Student: The target is a DUF2249 domain-containing protein from Pseudomonadota.

Target sequence: MSNAASVIDVRTIAPFERHARIFGQLDALAAGQSLQIVNDHDPVPLHMQLEGRAPGQFQWTYLRSGPDLWQIEITKKATAQAEDSCCSGGACCG

Starting minibinder: GPPPVPLPPSMADVAEMAEFLAYDYINNGLSEERMRSMLSYFIRRYSDEERKLAFEYLDQLVEEWKELQ

Computed backbone of the complex, before any changes:
């Protein structure tokens, strides 16, 4: 019965491991799968870096918006153009 | 190596930004100039003292994480 969503509680992860854990899981998501982030504050830096790295490839949804508990769901969109193909818009292709 | 000096709780987002930038510098080819420029922009509305603390934290992270390689 286990499904696609993984949960990362950032509060339990050492700072130097957070980037690898979060982006490693985001990179492994198949289309339609989700990662949930639990944090004690709004993870604005993560949101900004995700938009910069992968514009339009993920859906960001707040499941809880504080003040003491923040929970975000990040879903990989079904658009398959981000992997081995050029992205729409051209800016992602070197 | 010695652990980085923690930033105040009011700067938790700054600490997270510095951590992500340092990681990308060490592991993903972000240039030092770009790393520093991106942090500078993120903290542009913080006080001079807070900006000093942010860059000190960034430098400590880079030093510590380079030793892990």
């Amino acid at each position: 019965m286990s499904n696609a969503a993984s949960v990362i509680d950032v509060r339990t992860i050492a700072p130097f491991e957070r980037h690898a854990r979060i982006f490693g899981q985001l990179d492994a998501l198949a289309a339609g799968q989700s990662l949930q982030i639990v944090n004690d504050h709004d993870p604005v830096p993560l949101h900004m870096q995700l938009e910069g790295r992968a514009p339009g490839q993920f859906q960001w949804t707040y499941l809880r918006s504080g003040p003491d508990l923040w929970q975000i769901e990040i879903t990989k969109k079904a658009t398959a153009q981000a992997e081995d193909s050029c992205c729409s818009g051209g800016a992602c292709c070197g | 190596g010695p652990p980085p000096v923690p930033l105040p709780p009011s700067m938790a987002d700054v600490a997270e930004m510095a951590e992500f930038l340092a990681y990308d510098y060490i592991n993903n080819g972000l240039s030092e100039e770009r790393m520093r420029s991106m942090l500078s922009y993120f903290i542009r509305r913080y006080s001079d003292e807070e900006r000093k603390l942010a860059f000190e934290y960034l430098d400590q992270l880079v030093e510590e994480w380079k030793e892990l390689q």

Tutor: Every effect on binding described here comes from computation on predicted structures, not from an experiment.

Student: What does the first step, Y23F, do?

Tutor: It is predicted to impair binding. Y23, on the binder's first helix, rests against the target's H19 and A20. Phenylalanine keeps the ring and drops only the hydroxyl, yet the variant cannot be placed on the target with confidence. The polar tip may matter, though the contacts don't show why. Y23 stays.

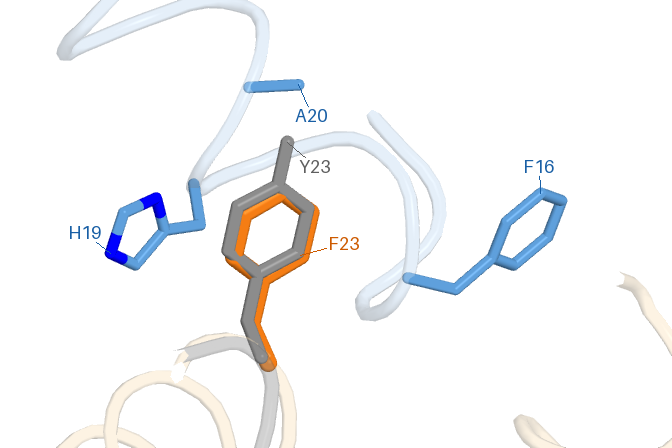
Y23F near target F16, H19 and A20, with the old side chain in gray, the new one in orange and target residues in blue. In every panel, a dashed line is a polar contact in that particular model; a bond that most other predictions lack is treated as absent in the text.

Student: And F42L, on the binder's second helix?

Tutor: Binding is predicted to be greatly impaired. The binder's F42 touches the target's M48, while the leucine variant has no reliable docked position. Leucine is hydrophobic too, so the reach or flat face of the ring is probably what counts. The starting sequence remains the best design so far.

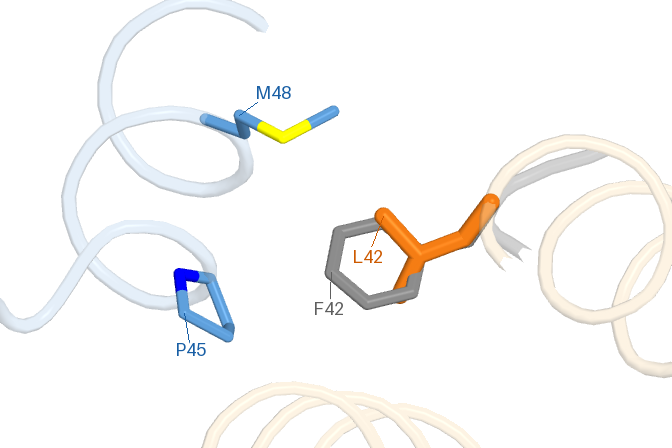
F42L, laid onto the earlier design's pose, with target P45 and M48.

Student: What about D13Q, on the first helix?

Tutor: That is predicted to improve binding greatly. The binder's D13 touches only the target's P45. Glutamine keeps that contact, reaches V44 and forms a hydrogen bond to the backbone of the target's D42. It is longer and uncharged, and its amide can donate a hydrogen bond, which a charged aspartate cannot. That probably suits this loop, which has an acidic residue of its own. Q13 is carried forward.

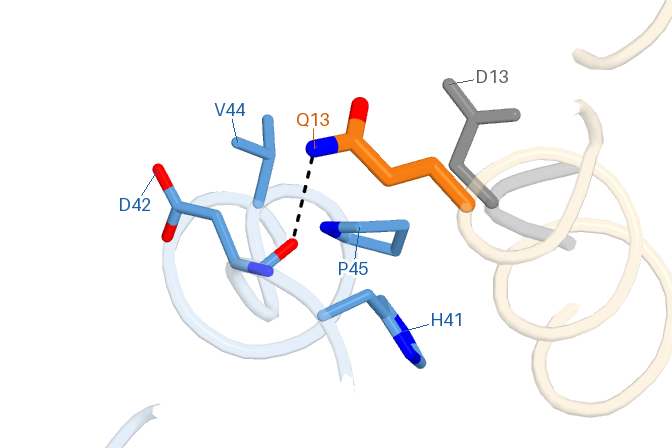
D13Q with target H41, D42, V44 and P45.

Student: With Q13 in place, how does W65F fare?

Tutor: It improves predicted binding. On the binder's third helix, tryptophan and phenylalanine both lie against the target's P15 and F16, where an aromatic face suits the proline and phenyl rings. The smaller ring may fit more comfortably, but the unchanged partners leave the gain unexplained. The best design so far now carries D13Q and W65F.

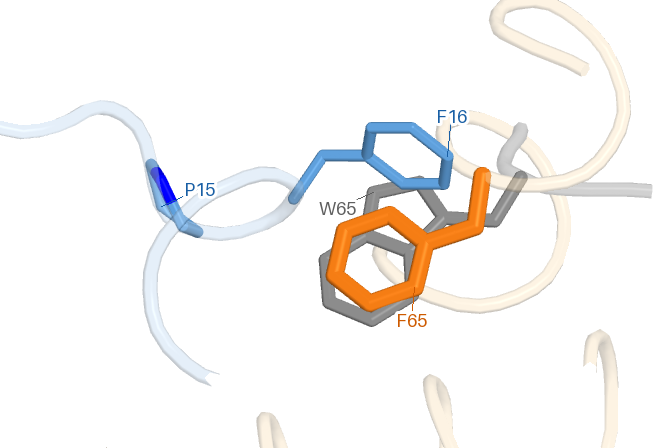
W65F with target P15 and F16.

Student: Suppose that design takes F20S.

Tutor: The prediction is a large impairment of binding. The binder's F20, on the first helix, nestles among the target's H19, P45, L46 and Q49. Serine offers a hydrogen bond to Q49 but gives up the ring's packing. A small polar group apparently cannot make up for so much lost nonpolar contact, and F20 is kept.

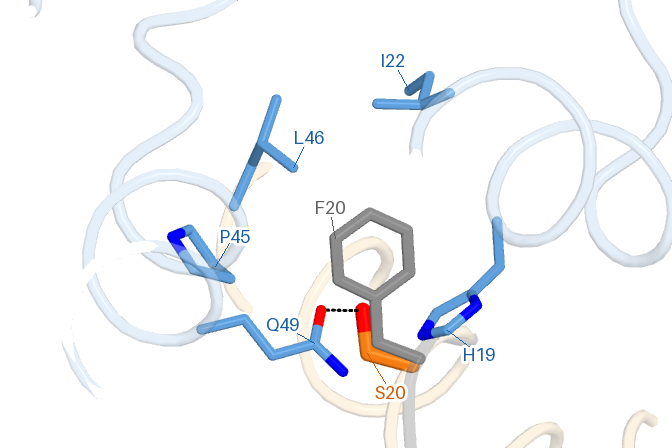
F20S with target H19, I22, P45, L46 and Q49.

Student: What happens with L61F, on the third helix?

Tutor: This step is predicted to impair binding severely. The binder's L61 only grazes the target's P15, and with phenylalanine there the complex is uncertain. The larger ring might crowd the interface or disturb the binder's own helices, but so slight a contact cannot settle it. Leucine stays.

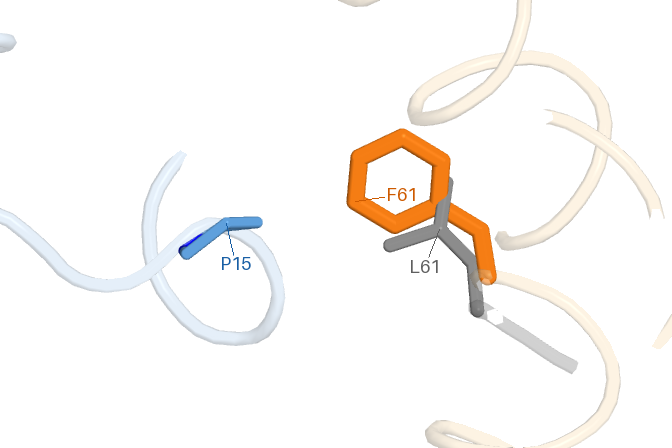
L61F with target P15.

Student: How about F65L?

Tutor: Predicted binding is sharply impaired. The binder's F65 covers the target's P15 and F16, whereas leucine reaches F16 alone. The binder's E64 now touches that same phenylalanine, without rescuing the result. It seems to take an aromatic ring to cover P15 as well, so F65 remains.

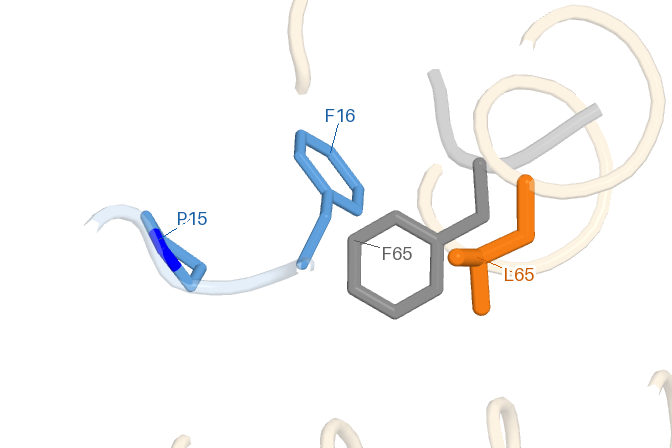
F65L with target P15 and F16.

Student: Where does A12N leave the design?

Tutor: With binding predicted to be impaired. Both alanine and asparagine at this spot on the first helix touch the target's H41, and the amide gains no hydrogen bond. The contacts don't explain the loss, though asparagine is generally less favorable in a helix than alanine. A12 is retained.

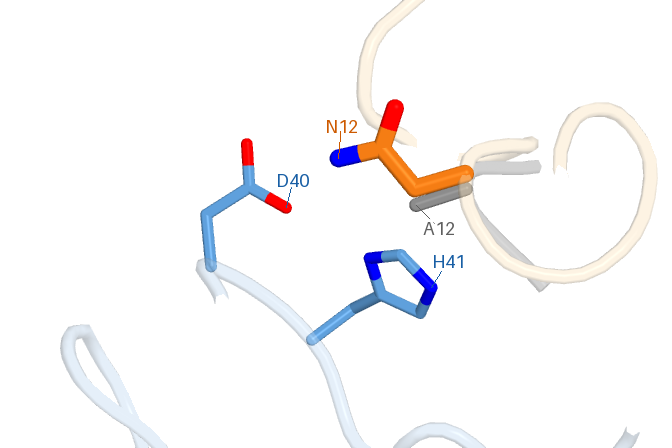
A12N with target D40 and H41.

Student: And M17L, further along that helix?

Tutor: It is expected to impair binding. Leucine touches the target's P45 just as methionine does, but the binder's F42, which also meets P45 in the best design so far, loses that contact. Perhaps flexible, unbranched methionine lets these side chains settle together around the proline. The substitution is dropped.

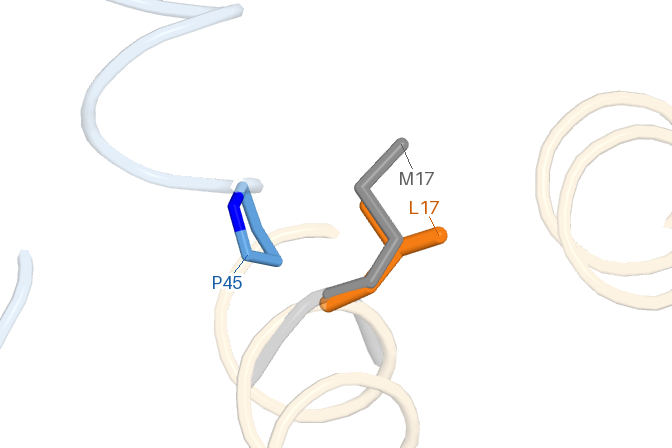
M17L with target P45.

Student: What does F65I do?

Tutor: A large impairment of binding is predicted. Like leucine, isoleucine keeps the contact with the target's F16 and loses P15, while the binder's E64 comes against that phenylalanine. Tryptophan and phenylalanine span both target residues and neither aliphatic side chain does, which suggests that shape matters beyond hydrophobicity. F65 stays.

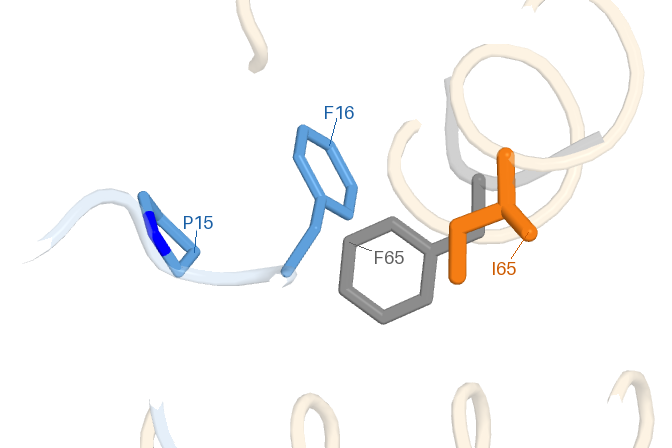
F65I with target P15 and F16.

Student: What is the effect of E19Y?

Tutor: It strongly impairs predicted binding. The binder's E19, on the first helix, lies against the target's P15 and forms a salt bridge with its R18. Tyrosine could in principle lie against a proline, but it lacks the negative charge, and no dependable binding arrangement emerges. E19 is kept.

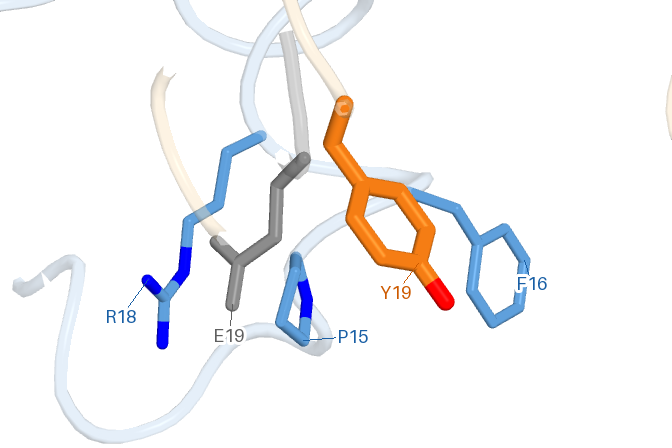
E19Y with target P15, F16 and R18.

Student: And E19N, at the same position?

Tutor: Here too binding is predicted to be greatly impaired, and the binder's placement is uncertain. Asparagine is polar, but it is neutral and shorter than glutamate, so it cannot reproduce the salt bridge to the target's R18. Since a small residue fails as a large one does, bulk alone is an unlikely cause. Glutamate stays.

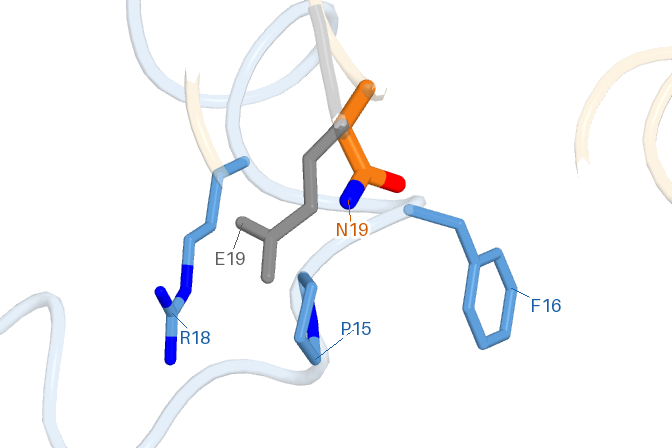
E19N with target P15, F16 and R18.

Student: How does E16I turn out?

Tutor: The substitution is predicted to impair binding heavily. In the best design so far, the binder's E16, on the first helix, hydrogen bonds to the target's H41 and to the backbone of L46, while resting against P43 and P45. Isoleucine's side chain can form neither bond, which may be why the variant finds no trustworthy position. It is discarded.

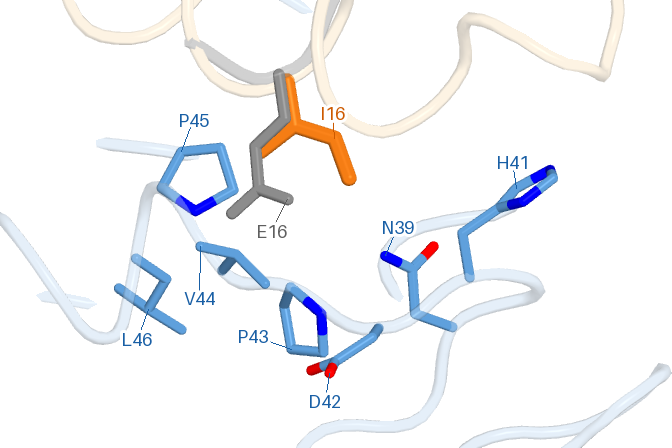
E16I with target N39, H41, D42, P43, V44, P45 and L46.

Student: What about E16L?

Tutor: Binding is again predicted to be greatly impaired. Leucine still touches the target's P43 and P45, and the binder's F20 gains a contact with the target's R18, but the hydrogen bonds to H41 and L46 are gone. With the proline contacts preserved, this points to those bonds as glutamate's main contribution. E16 remains.

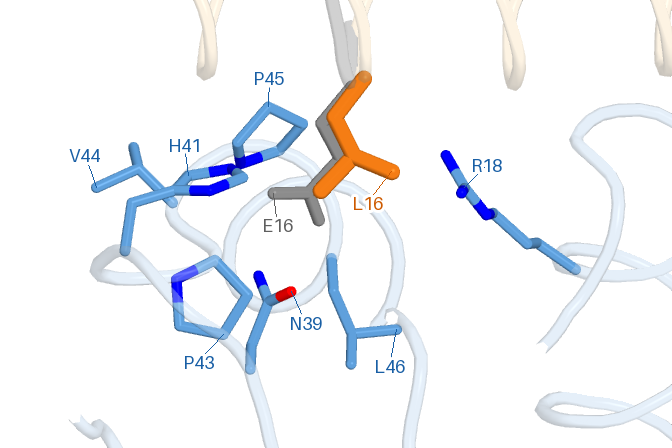
E16L with target R18, N39, H41, P43, V44, P45 and L46.

Student: And if the binder takes E19R?

Tutor: That brings a severe predicted impairment of binding, with no convincing model of the complex. Arginine replaces the salt bridge to the target's R18 with a like charge that would probably be repelled. Tyrosine, asparagine and arginine all lack the negative charge, the simplest explanation for their shared outcome. E19 stays.

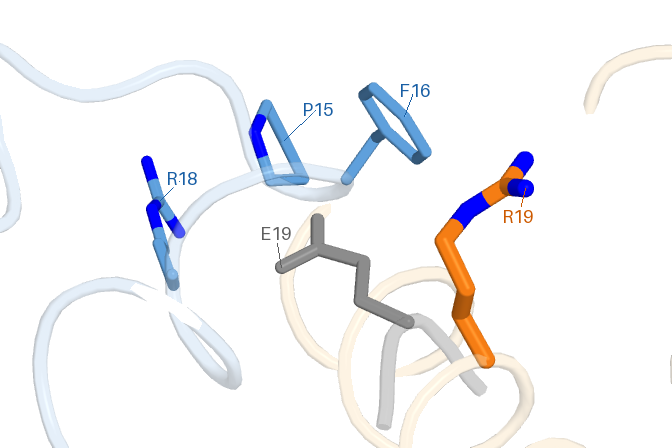
E19R with target P15, F16 and R18.

Student: What comes of E16K?

Tutor: Predicted binding is badly impaired, and the variant cannot be docked with any certainty. Lysine is long and polar, but its charged tip only donates hydrogen bonds. The backbone NH of the target's L46 would need an acceptor, something glutamate supplies and lysine, leucine and isoleucine do not. E16 is retained.

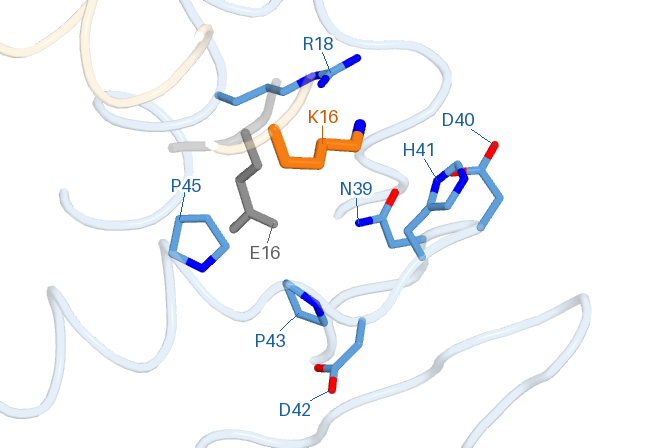
E16K with target R18, N39, D40, H41, D42, P43 and P45.

Student: How does Y23N compare with the best design so far?

Tutor: It is predicted to impair binding. Asparagine still touches the target's H19 and adds a hydrogen bond to it, while the binder's M17 picks up the target's M48. However, tyrosine's contact with the target's A20 is lost, and the gains apparently don't replace the ring's coverage. Y23 stays.

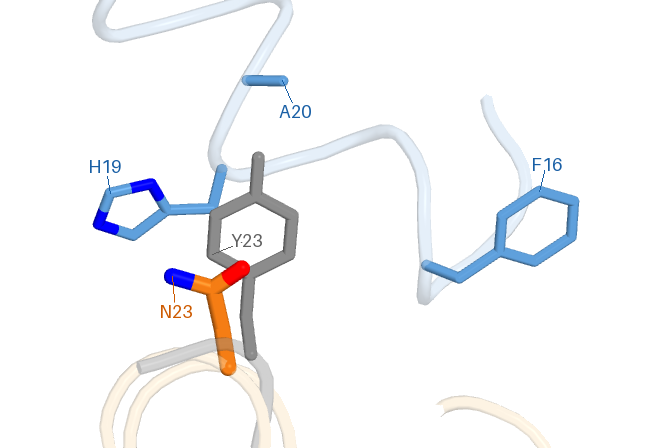
Y23N with target F16, H19 and A20.

Student: And Y23K?

Tutor: This one is predicted to impair binding greatly. Where tyrosine lies against the target's H19 and A20, lysine brings a flexible chain and a positive charge, and the complex is too uncertain to read contacts from. Together with the phenylalanine and asparagine variants, it suggests that this site prefers a ring and a neutral polar group combined. The substitution is not kept.

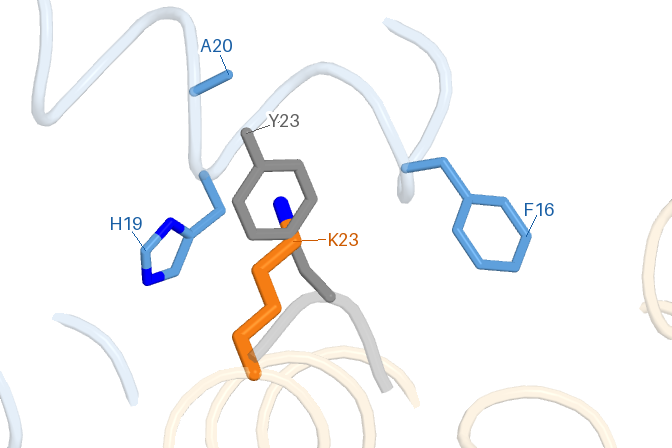
Y23K with target F16, H19 and A20.

Student: Which design is best overall?

Tutor: The one carrying D13Q and W65F. It has a confidently modelled interface and is predicted to bind far better than the starting design.

Final sequence: GPPPVPLPPSMAQVAEMAEFLAYDYINNGLSEERMRSMLSYFIRRYSDEERKLAFEYLDQLVEEFKELQ

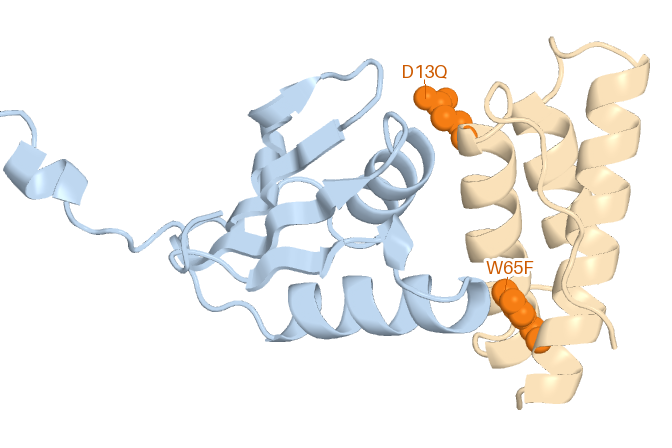
The whole final complex, with the target in pale blue, the binder in pale orange and the side chains changed from the start as orange spheres.

Student: So what does this target want from a binder?

Tutor: The predictions favor a first helix that combines well-placed polar groups with aromatic packing. The binder's Q13 supplies a long, neutral amide for the backbone of the target's D42. Its E16 supplies hydrogen bond acceptors for the target's H41 and L46 backbone, and its E19 a negative charge for the target's R18. The binder's D24 also hydrogen bonds to the target's H19 and Q49, though no step tests it.

For packing, they favor phenylalanine at binder position 20, among the target's H19, P45, L46 and Q49, and tyrosine at 23, against the target's H19 and A20. From the other helices, the binder's F42 meets the target's P45 and M48, and its F65 covers the target's P15 and F16, with phenylalanine preferred to tryptophan. Around these, the binder does best in the predictions with small A12, flexible M17 and L61 left in place.

They disfavor removing or reversing the negative charge at binder positions 16 and 19, trading the interface rings for aliphatic or small polar side chains, losing the hydroxyl or the ring at 23, and adding a ring at 61.